Recognition of the bacterial toxin RelE by a minibinder

A phenylalanine in a loop of the addiction module toxin RelE, flanked by an asparagine and a histidine, offered a helical minibinder of 78 residues an aromatic ring to gather around. All structures and binding effects described here were computed, not measured.

Target sequence: MLKLIVTKQFESDFKKIPLEIKKITEIFLNSLKENPFDDNLKIKKLKGLNGNYWRLKVNFHYRLIYSITKDSIILHRIRHRKDIYRDF

Starting binder sequence: EELSPEERRMFRRALRLAKKMLAAGINKDRLESLVERAEEMERRGRYNEDEANYLFNQFILLASRGPSSREVVREILQ

Here is the predicted structure of the unmutated complex.
């Protein structure tokens, strides 16, 4: 089971999202910790970035950006799809 | 306004799970009207994105009431 590392940006983002989205995000994070490459998670590798960056659709409006190391998942952002790539 | 093919699959899987719960009598009062709304949307063949998103959220949250959150995600995304 991989470790979750929470960045300052993710922590700030998570405080701002609606409670409903927080709950759904936590459900998906638990699944990611067990298998970050589960084909059933609707994830997309982000190309053109230096690093192992991924995006997951939390629902139809919200997106999670994270990166993967050997032993960890680093959480970078959780935002509405319109803002998810702003200044990224 | 329109869901992507991926989002339509996500919605259908969440609805399938909600229907299984309803058939088992789980959360019947809350699920019955939500499932009816979702089925009407599917019969029309056109998805209102905001309503589909709301229904998706409710199905995920109602299905996740147990310790088996991973099973919920797996069921919905398969």
């Amino acid at each position: 089971m991989l470790k979750l590392i929470v960045t300052k940006q993710f922590e700030s983002d998570f405080k701002k999202i609606p409670l409903e989205i927080k709950k759904i995000t936590e459900i998906f994070l638990n699944s990611l910790k067990e298998n970050p490459f589960d084909d059933n998670l609707k994830i997309k590798k982000l190309k053109g970035l230096n690093g192992n960056y991924w995006r997951l659709k939390v629902n139809f409006h919200y997106r999670l950006i994270y990166s993967i190391t050997k032993d960890s998942i680093i959480l970078h952002r959780i935002r509405h799809r319109k803002d998810i790539y702003r200044d990224f | 306004e329109e869901l992507s093919p991926e989002e339509r699959r996500m919605f259908r899987r969440a609805l399938r799970l909600a229907k299984k719960m309803l058939a088992a009598g789980i959360n019947k009062d809350r699920l019955e009207s939500l499932v009816e709304r979702a089925e009407e949307m599917e019969r029309r063949g056109r998805y209102n994105e905001d309503e589909a998103n709301y229904l998706f959220n409710q199905f995920i949250l109602l299905a996740s009431r147990g310790p088996s959150s991973r099973e919920v995600v797996r069921e919905i995304l398969q």

Initially, the binder's first and third helices surrounded that phenylalanine, target F60, and the third also lay against a target helix bearing E20, K23, I24 and I27. All mutations were in the binder. Each mutant was made from, and compared with, the working design, meaning the best one up to that point.

1. N53R ranked far worse. On the binder's third helix, N53 had hydrogen-bonded to target N59, H61 and the backbone of F60, while resting against all three residues. The mutant could not be placed reliably on the target. Arginine was probably too long to reproduce the close polar contacts of a compact amide.

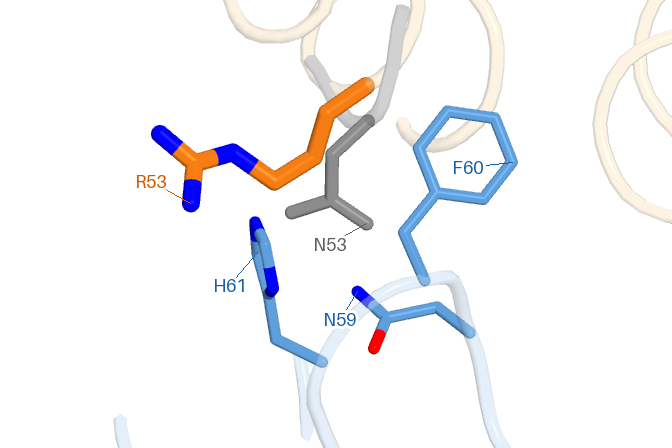
N53R beside target N59, F60 and H61, with the old side chain gray, the new one orange and target residues blue. In every panel, a dashed line is a polar contact in that particular model; the discussion ignores those that don't recur across predictions.

2. With E7K+A52S+N57S, predicted binding was much weaker and the binding geometry uncertain. Binder E7 had formed salt bridges with target K57 and R63, A52 had touched target F60, and N57 had hydrogen-bonded to target E20 and N59. Charge reversal, a hydroxyl beside the ring and a shortened polar side chain were all plausible, but inseparable, causes.

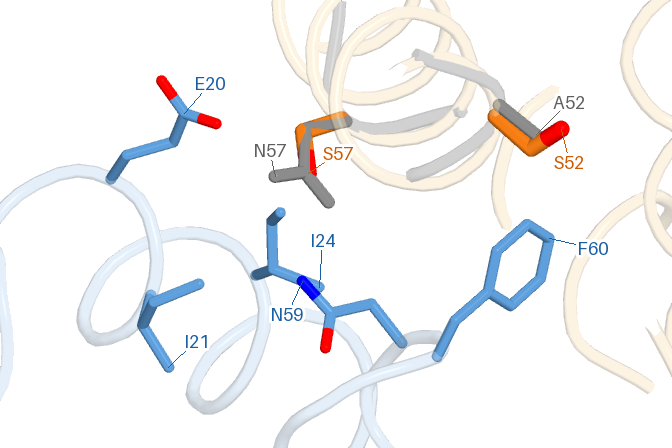
N57S and A52S, laid onto the earlier pose, near target E20, I24, N59 and F60.

3. N53L+V73T+L77F was predicted to impair binding severely, and no dependable complex emerged. Near the binder's C-terminus, V73 had made no steady contact and L77 had only grazed target N40 and L41. The loss of the hydrogen-bonding amide at binder position 53 was the likeliest cause, though this mutant alone could not establish it.

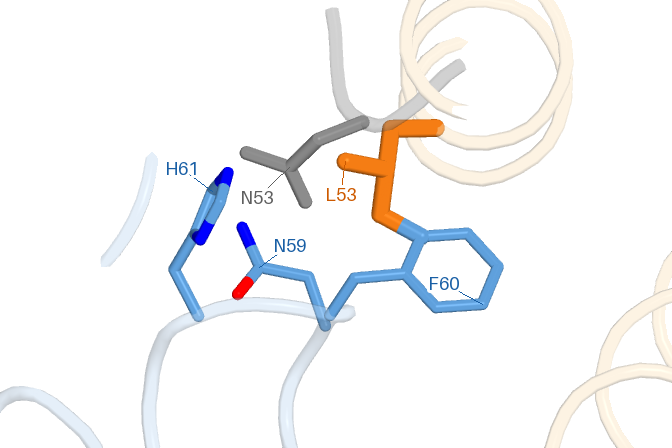
N53L next to target N59, F60 and H61.

4. N53L by itself also ranked far worse, again without a reliable placement, so this mutation was sufficient for a large loss. Leucine resembles asparagine in size, but its side chain cannot hydrogen-bond. Filling the space beside target N59, F60 and H61 was apparently not enough.

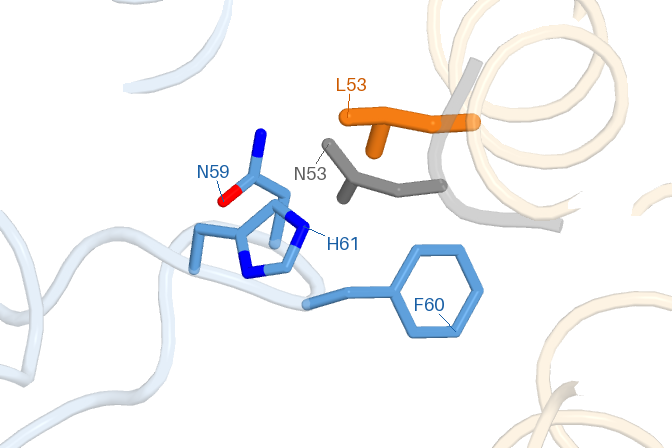
The single mutation N53L at the target loop of N59, F60 and H61.

5. F56Y+L61A+Q78R was inferior by the score. In the third helix, Y56 kept the phenylalanine's contacts with target N59 and F60. Binder L61 had lain against target E20, K23 and I24, whereas alanine merely brushed target I27. At the tail, R78 traded a packing contact with target N40 for a backbone hydrogen bond. Reduced coverage of the target helix may have outweighed that bond, although no mutation was isolated.

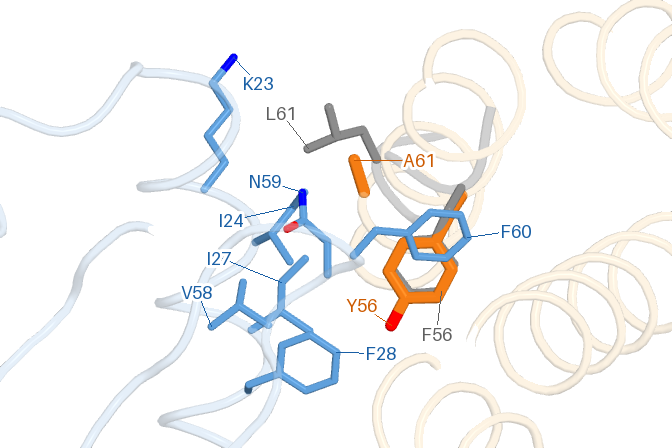
F56Y and L61A with target K23, I24, I27, N59 and F60.

6. L61E was expected to be a much weaker binder, and its position on the target was unresolved. It replaced a hydrophobic contact with a carboxylate close to target I24 and the acidic E20. The cost of burying that charge, together with repulsion, probably exceeded any attraction to target K23.

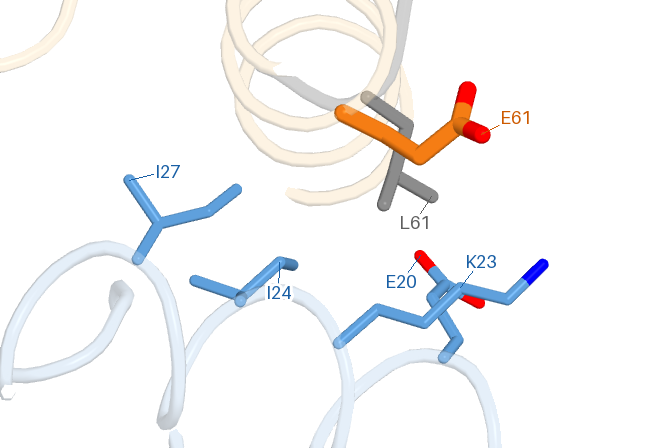
L61E facing target E20, K23, I24 and I27.

7. F56H+R70H+L77Y ranked worse. Binder H56 still lay against target N59 and F60, but binder F11 lost contact with F60 and N53 no longer rested on N59. Toward the C-terminus, H70 skimmed target E26, V72 gained contact with it, and Y77 reached target F14. These additions seemingly did not make up for looser packing around the loop, though the responsible mutation remained unknown.

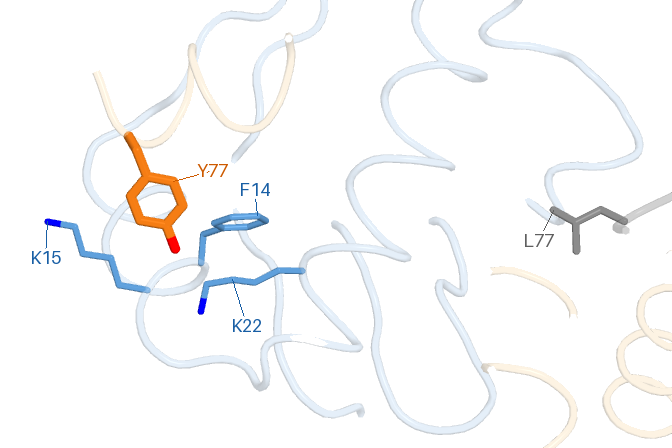
L77Y near target F14, K15 and K22, with the old binder laid onto the new pose.

8. Predicted binding was far weaker for L3R+L61F+Q78E, which yielded no trustworthy arrangement. Binder L3 had touched target F60, L61 the target helix, and Q78 target N40. A charge beside F60 or a rigid ring at binder position 61 could each have disturbed the fit, but their effects could not be separated.

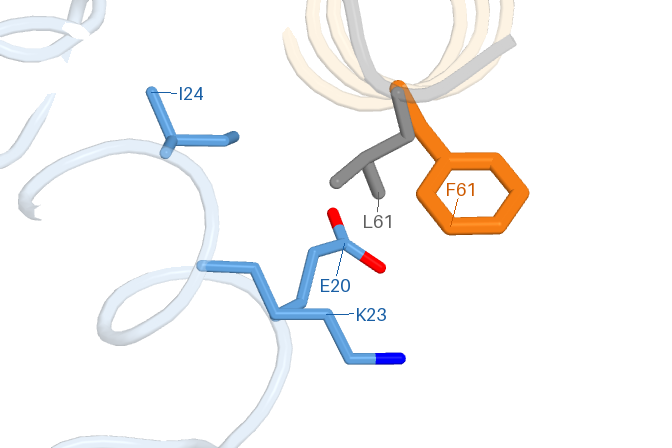
L61F, laid onto the earlier pose, beside target E20, K23 and I24.

9. A52V+F56L+Q78N was greatly inferior by the score and could not be docked with certainty. Binder A52 and F56, a helical turn apart, had both bordered target F60. Enlarging one and removing the other's ring may have spoiled that enclosure. A contribution from shortening Q78, which had touched target N40, could not be excluded.

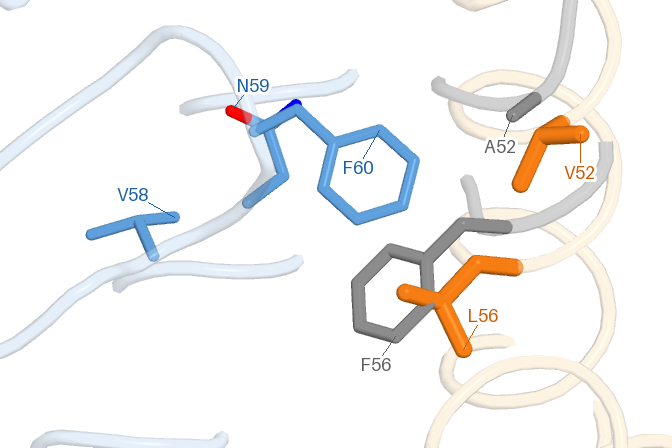
F56L and A52V around target V58, N59 and F60.

10. N53D ranked worse, though less drastically than arginine or leucine there. Aspartate kept the hydrogen bonds to target N59 and the F60 backbone, but lost the one to H61. Binder N57 also lost its bond to target E20, while E49 gained contact with target H61. A carboxylate can accept hydrogen bonds but not donate them, which may explain why it only partly replaced the amide.

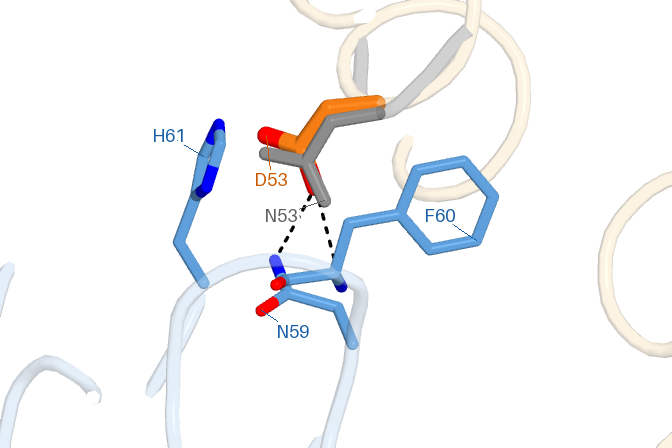
N53D among target N59, F60 and H61.

11. R13K left predicted binding essentially unchanged and was not adopted. Both side chains, on the binder's first helix, placed a positive charge near target K42, so any repulsion presumably persisted.

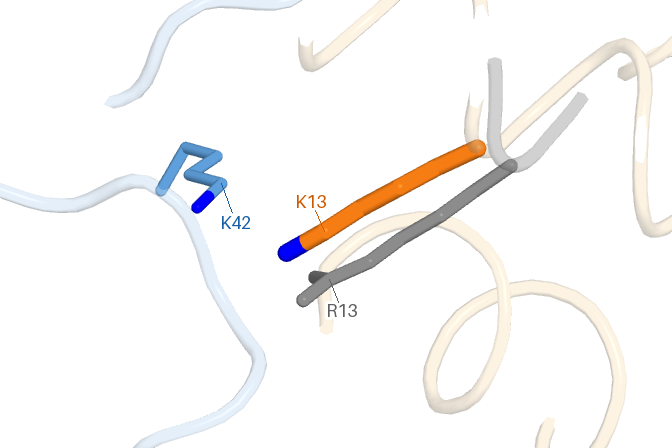
R13K near target K42.

12. L77D ranked better and became the working design. Leucine in the binder's tail had made only glancing contact with target N40 and L41, and aspartate had no steady partner. Binder E7 also lost its contact with target F60. The contacts did not explain the gain, although an exposed position may simply have suited a polar residue.

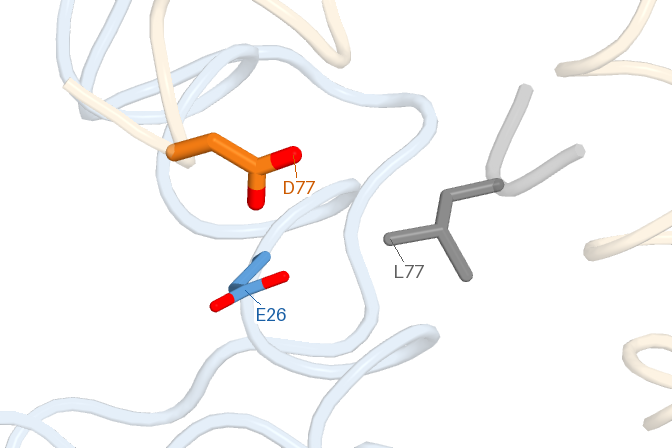
L77D and target E26, with the old binder laid onto the new pose.

13. M10Q+E49Q+S64M was predicted to impair binding greatly, leaving the complex ill defined. Binder M10 had spanned target K42, K57, N59 and F60, E49 had formed a salt bridge with target R81, and S64 had touched target I27. Lost hydrophobic packing, a lost charge pair or added bulk might each have contributed.

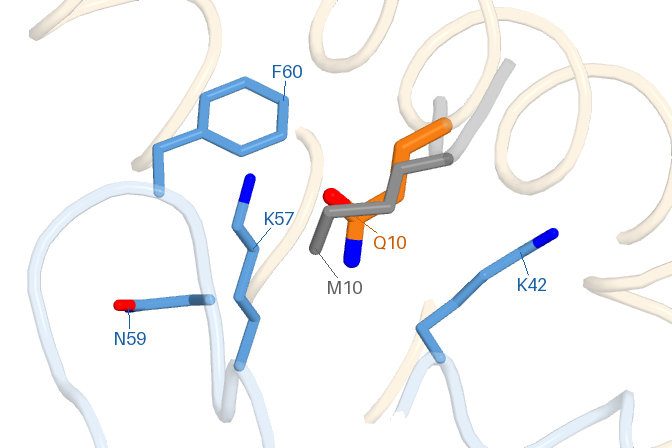
M10Q amid target K42, K57, N59 and F60.

14. N53A was far inferior by the score. Alanine still touched target F60 but gave up the hydrogen bonds to N59, H61 and the F60 backbone, and binder I60 lost contact with target I27. New contacts from binder E6 and E7, to target K57 and F60 respectively, did not compensate. As with leucine, the missing polar group was the probable cause.

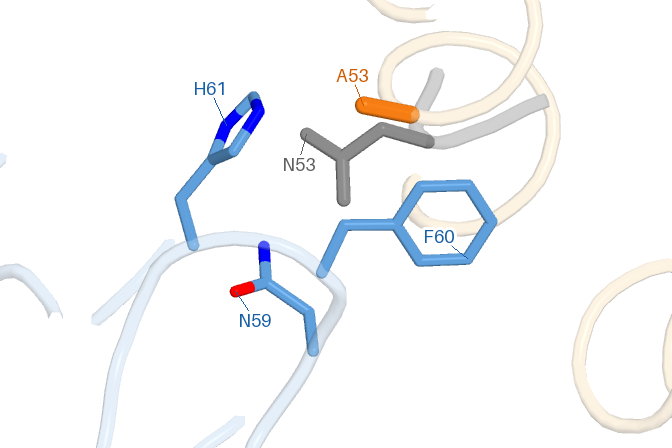
N53A opposite target N59, F60 and H61.

15. With E7D, predicted binding was much stronger, and the mutation joined L77D in the working design. In the preceding model, binder E7 had paired with target R81. Aspartate instead formed a salt bridge with target K57 and lay against F60. The shorter side chain apparently kept the charge while fitting this part of the site more closely.

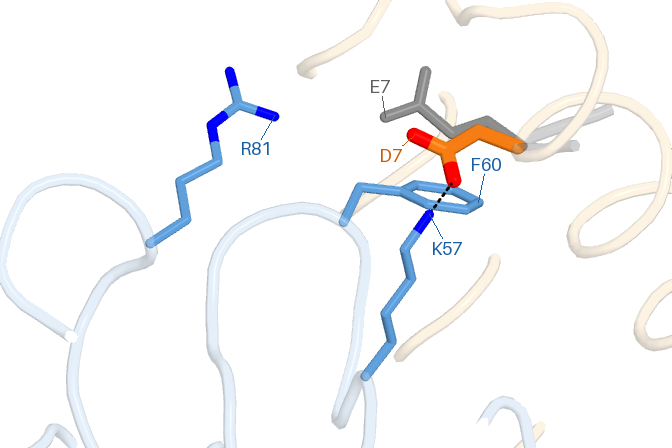
E7D with target K57, F60 and R81.

16. D7E+R30E+F56L ranked far worse. The binder shifted, and E7 returned to target R81, losing the K57 salt bridge but still touching F60. Binder L56 stayed against target N59 and F60, and position 30 made no steady contact before or after. Binder M10 lost target K57 and N59, and I60 lost target I27. Undoing the previous gain could account for much of the decline, so F56L could not be judged separately.

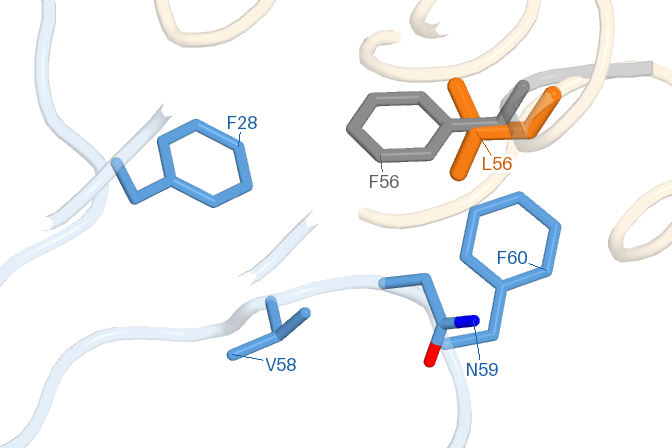
F56L near target F28, V58, N59 and F60.

17. S64G+R74H+D77Q was predicted to improve binding and was kept. The binder shifted, and G64 only brushed target I27, against which serine had rested. Binder positions 74 and 77 had lacked steady partners. Now H74 hydrogen-bonded to target D38 and the N35 backbone and touched L41, while Q77 lay against target I43 and L56, bonding backbone to backbone with K42 and also to the K57 backbone. Binder R70 gained contacts with target S31 and E34, and V72 with I27, although M10 lost target K42 and N59. The newly engaged C-terminus probably explained the gain, but no single mutation could be credited.

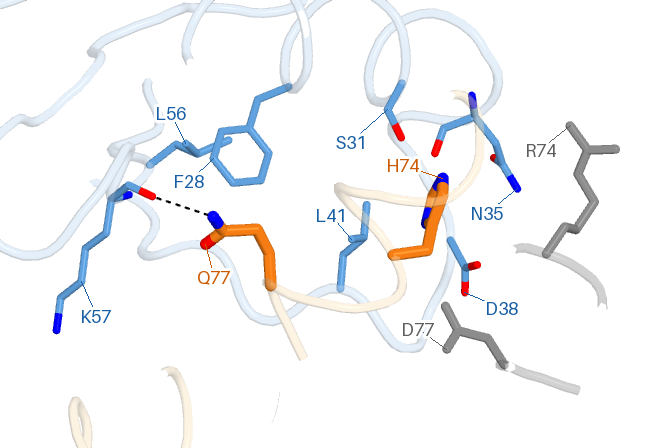
D77Q and R74H near target N35, D38, L41, L56 and K57, with the old binder laid onto the new pose.

This last mutant was the best overall and ranked far better than the start, with a confidently modelled interface. Its net changes were E7D+S64G+R74H+L77Q.

Final binder sequence: EELSPEDRRMFRRALRLAKKMLAAGINKDRLESLVERAEEMERRGRYNEDEANYLFNQFILLAGRGPSSREVVHEIQQ

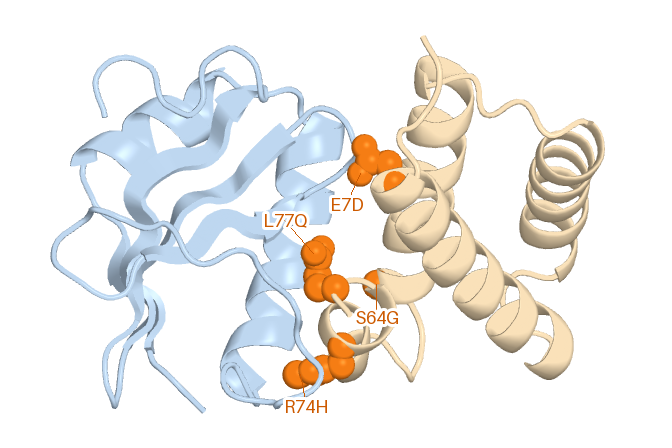
The final complex, with the target pale blue, the binder pale orange and side chains that differ from the start as orange spheres.

Most clearly, the predictions favored asparagine at binder position 53, bonded to target N59, H61 and the F60 backbone; longer, nonpolar and acidic replacements all ranked worse. They favored a short acid at position 7, paired with target K57, and leucine over glutamate at position 61, against the target helix. Binder L3, M10, F11, A52 and F56 formed a nonpolar enclosure for target F60, while N57 bonded to target E20 and N59, and E49 paired with target R81. Evidence for these supporting roles came only from modelled contacts and combined mutations.

The best model added a second patch, with binder V72, V73 and I76 on target F28, and polar H74 and Q77 bonding to target D38 and nearby backbone. Overall, the predictions favored extending the interface there while avoiding lost hydrogen bonds at binder position 53, negative charge at position 61 and, more tentatively, disturbance of the packing around target F60.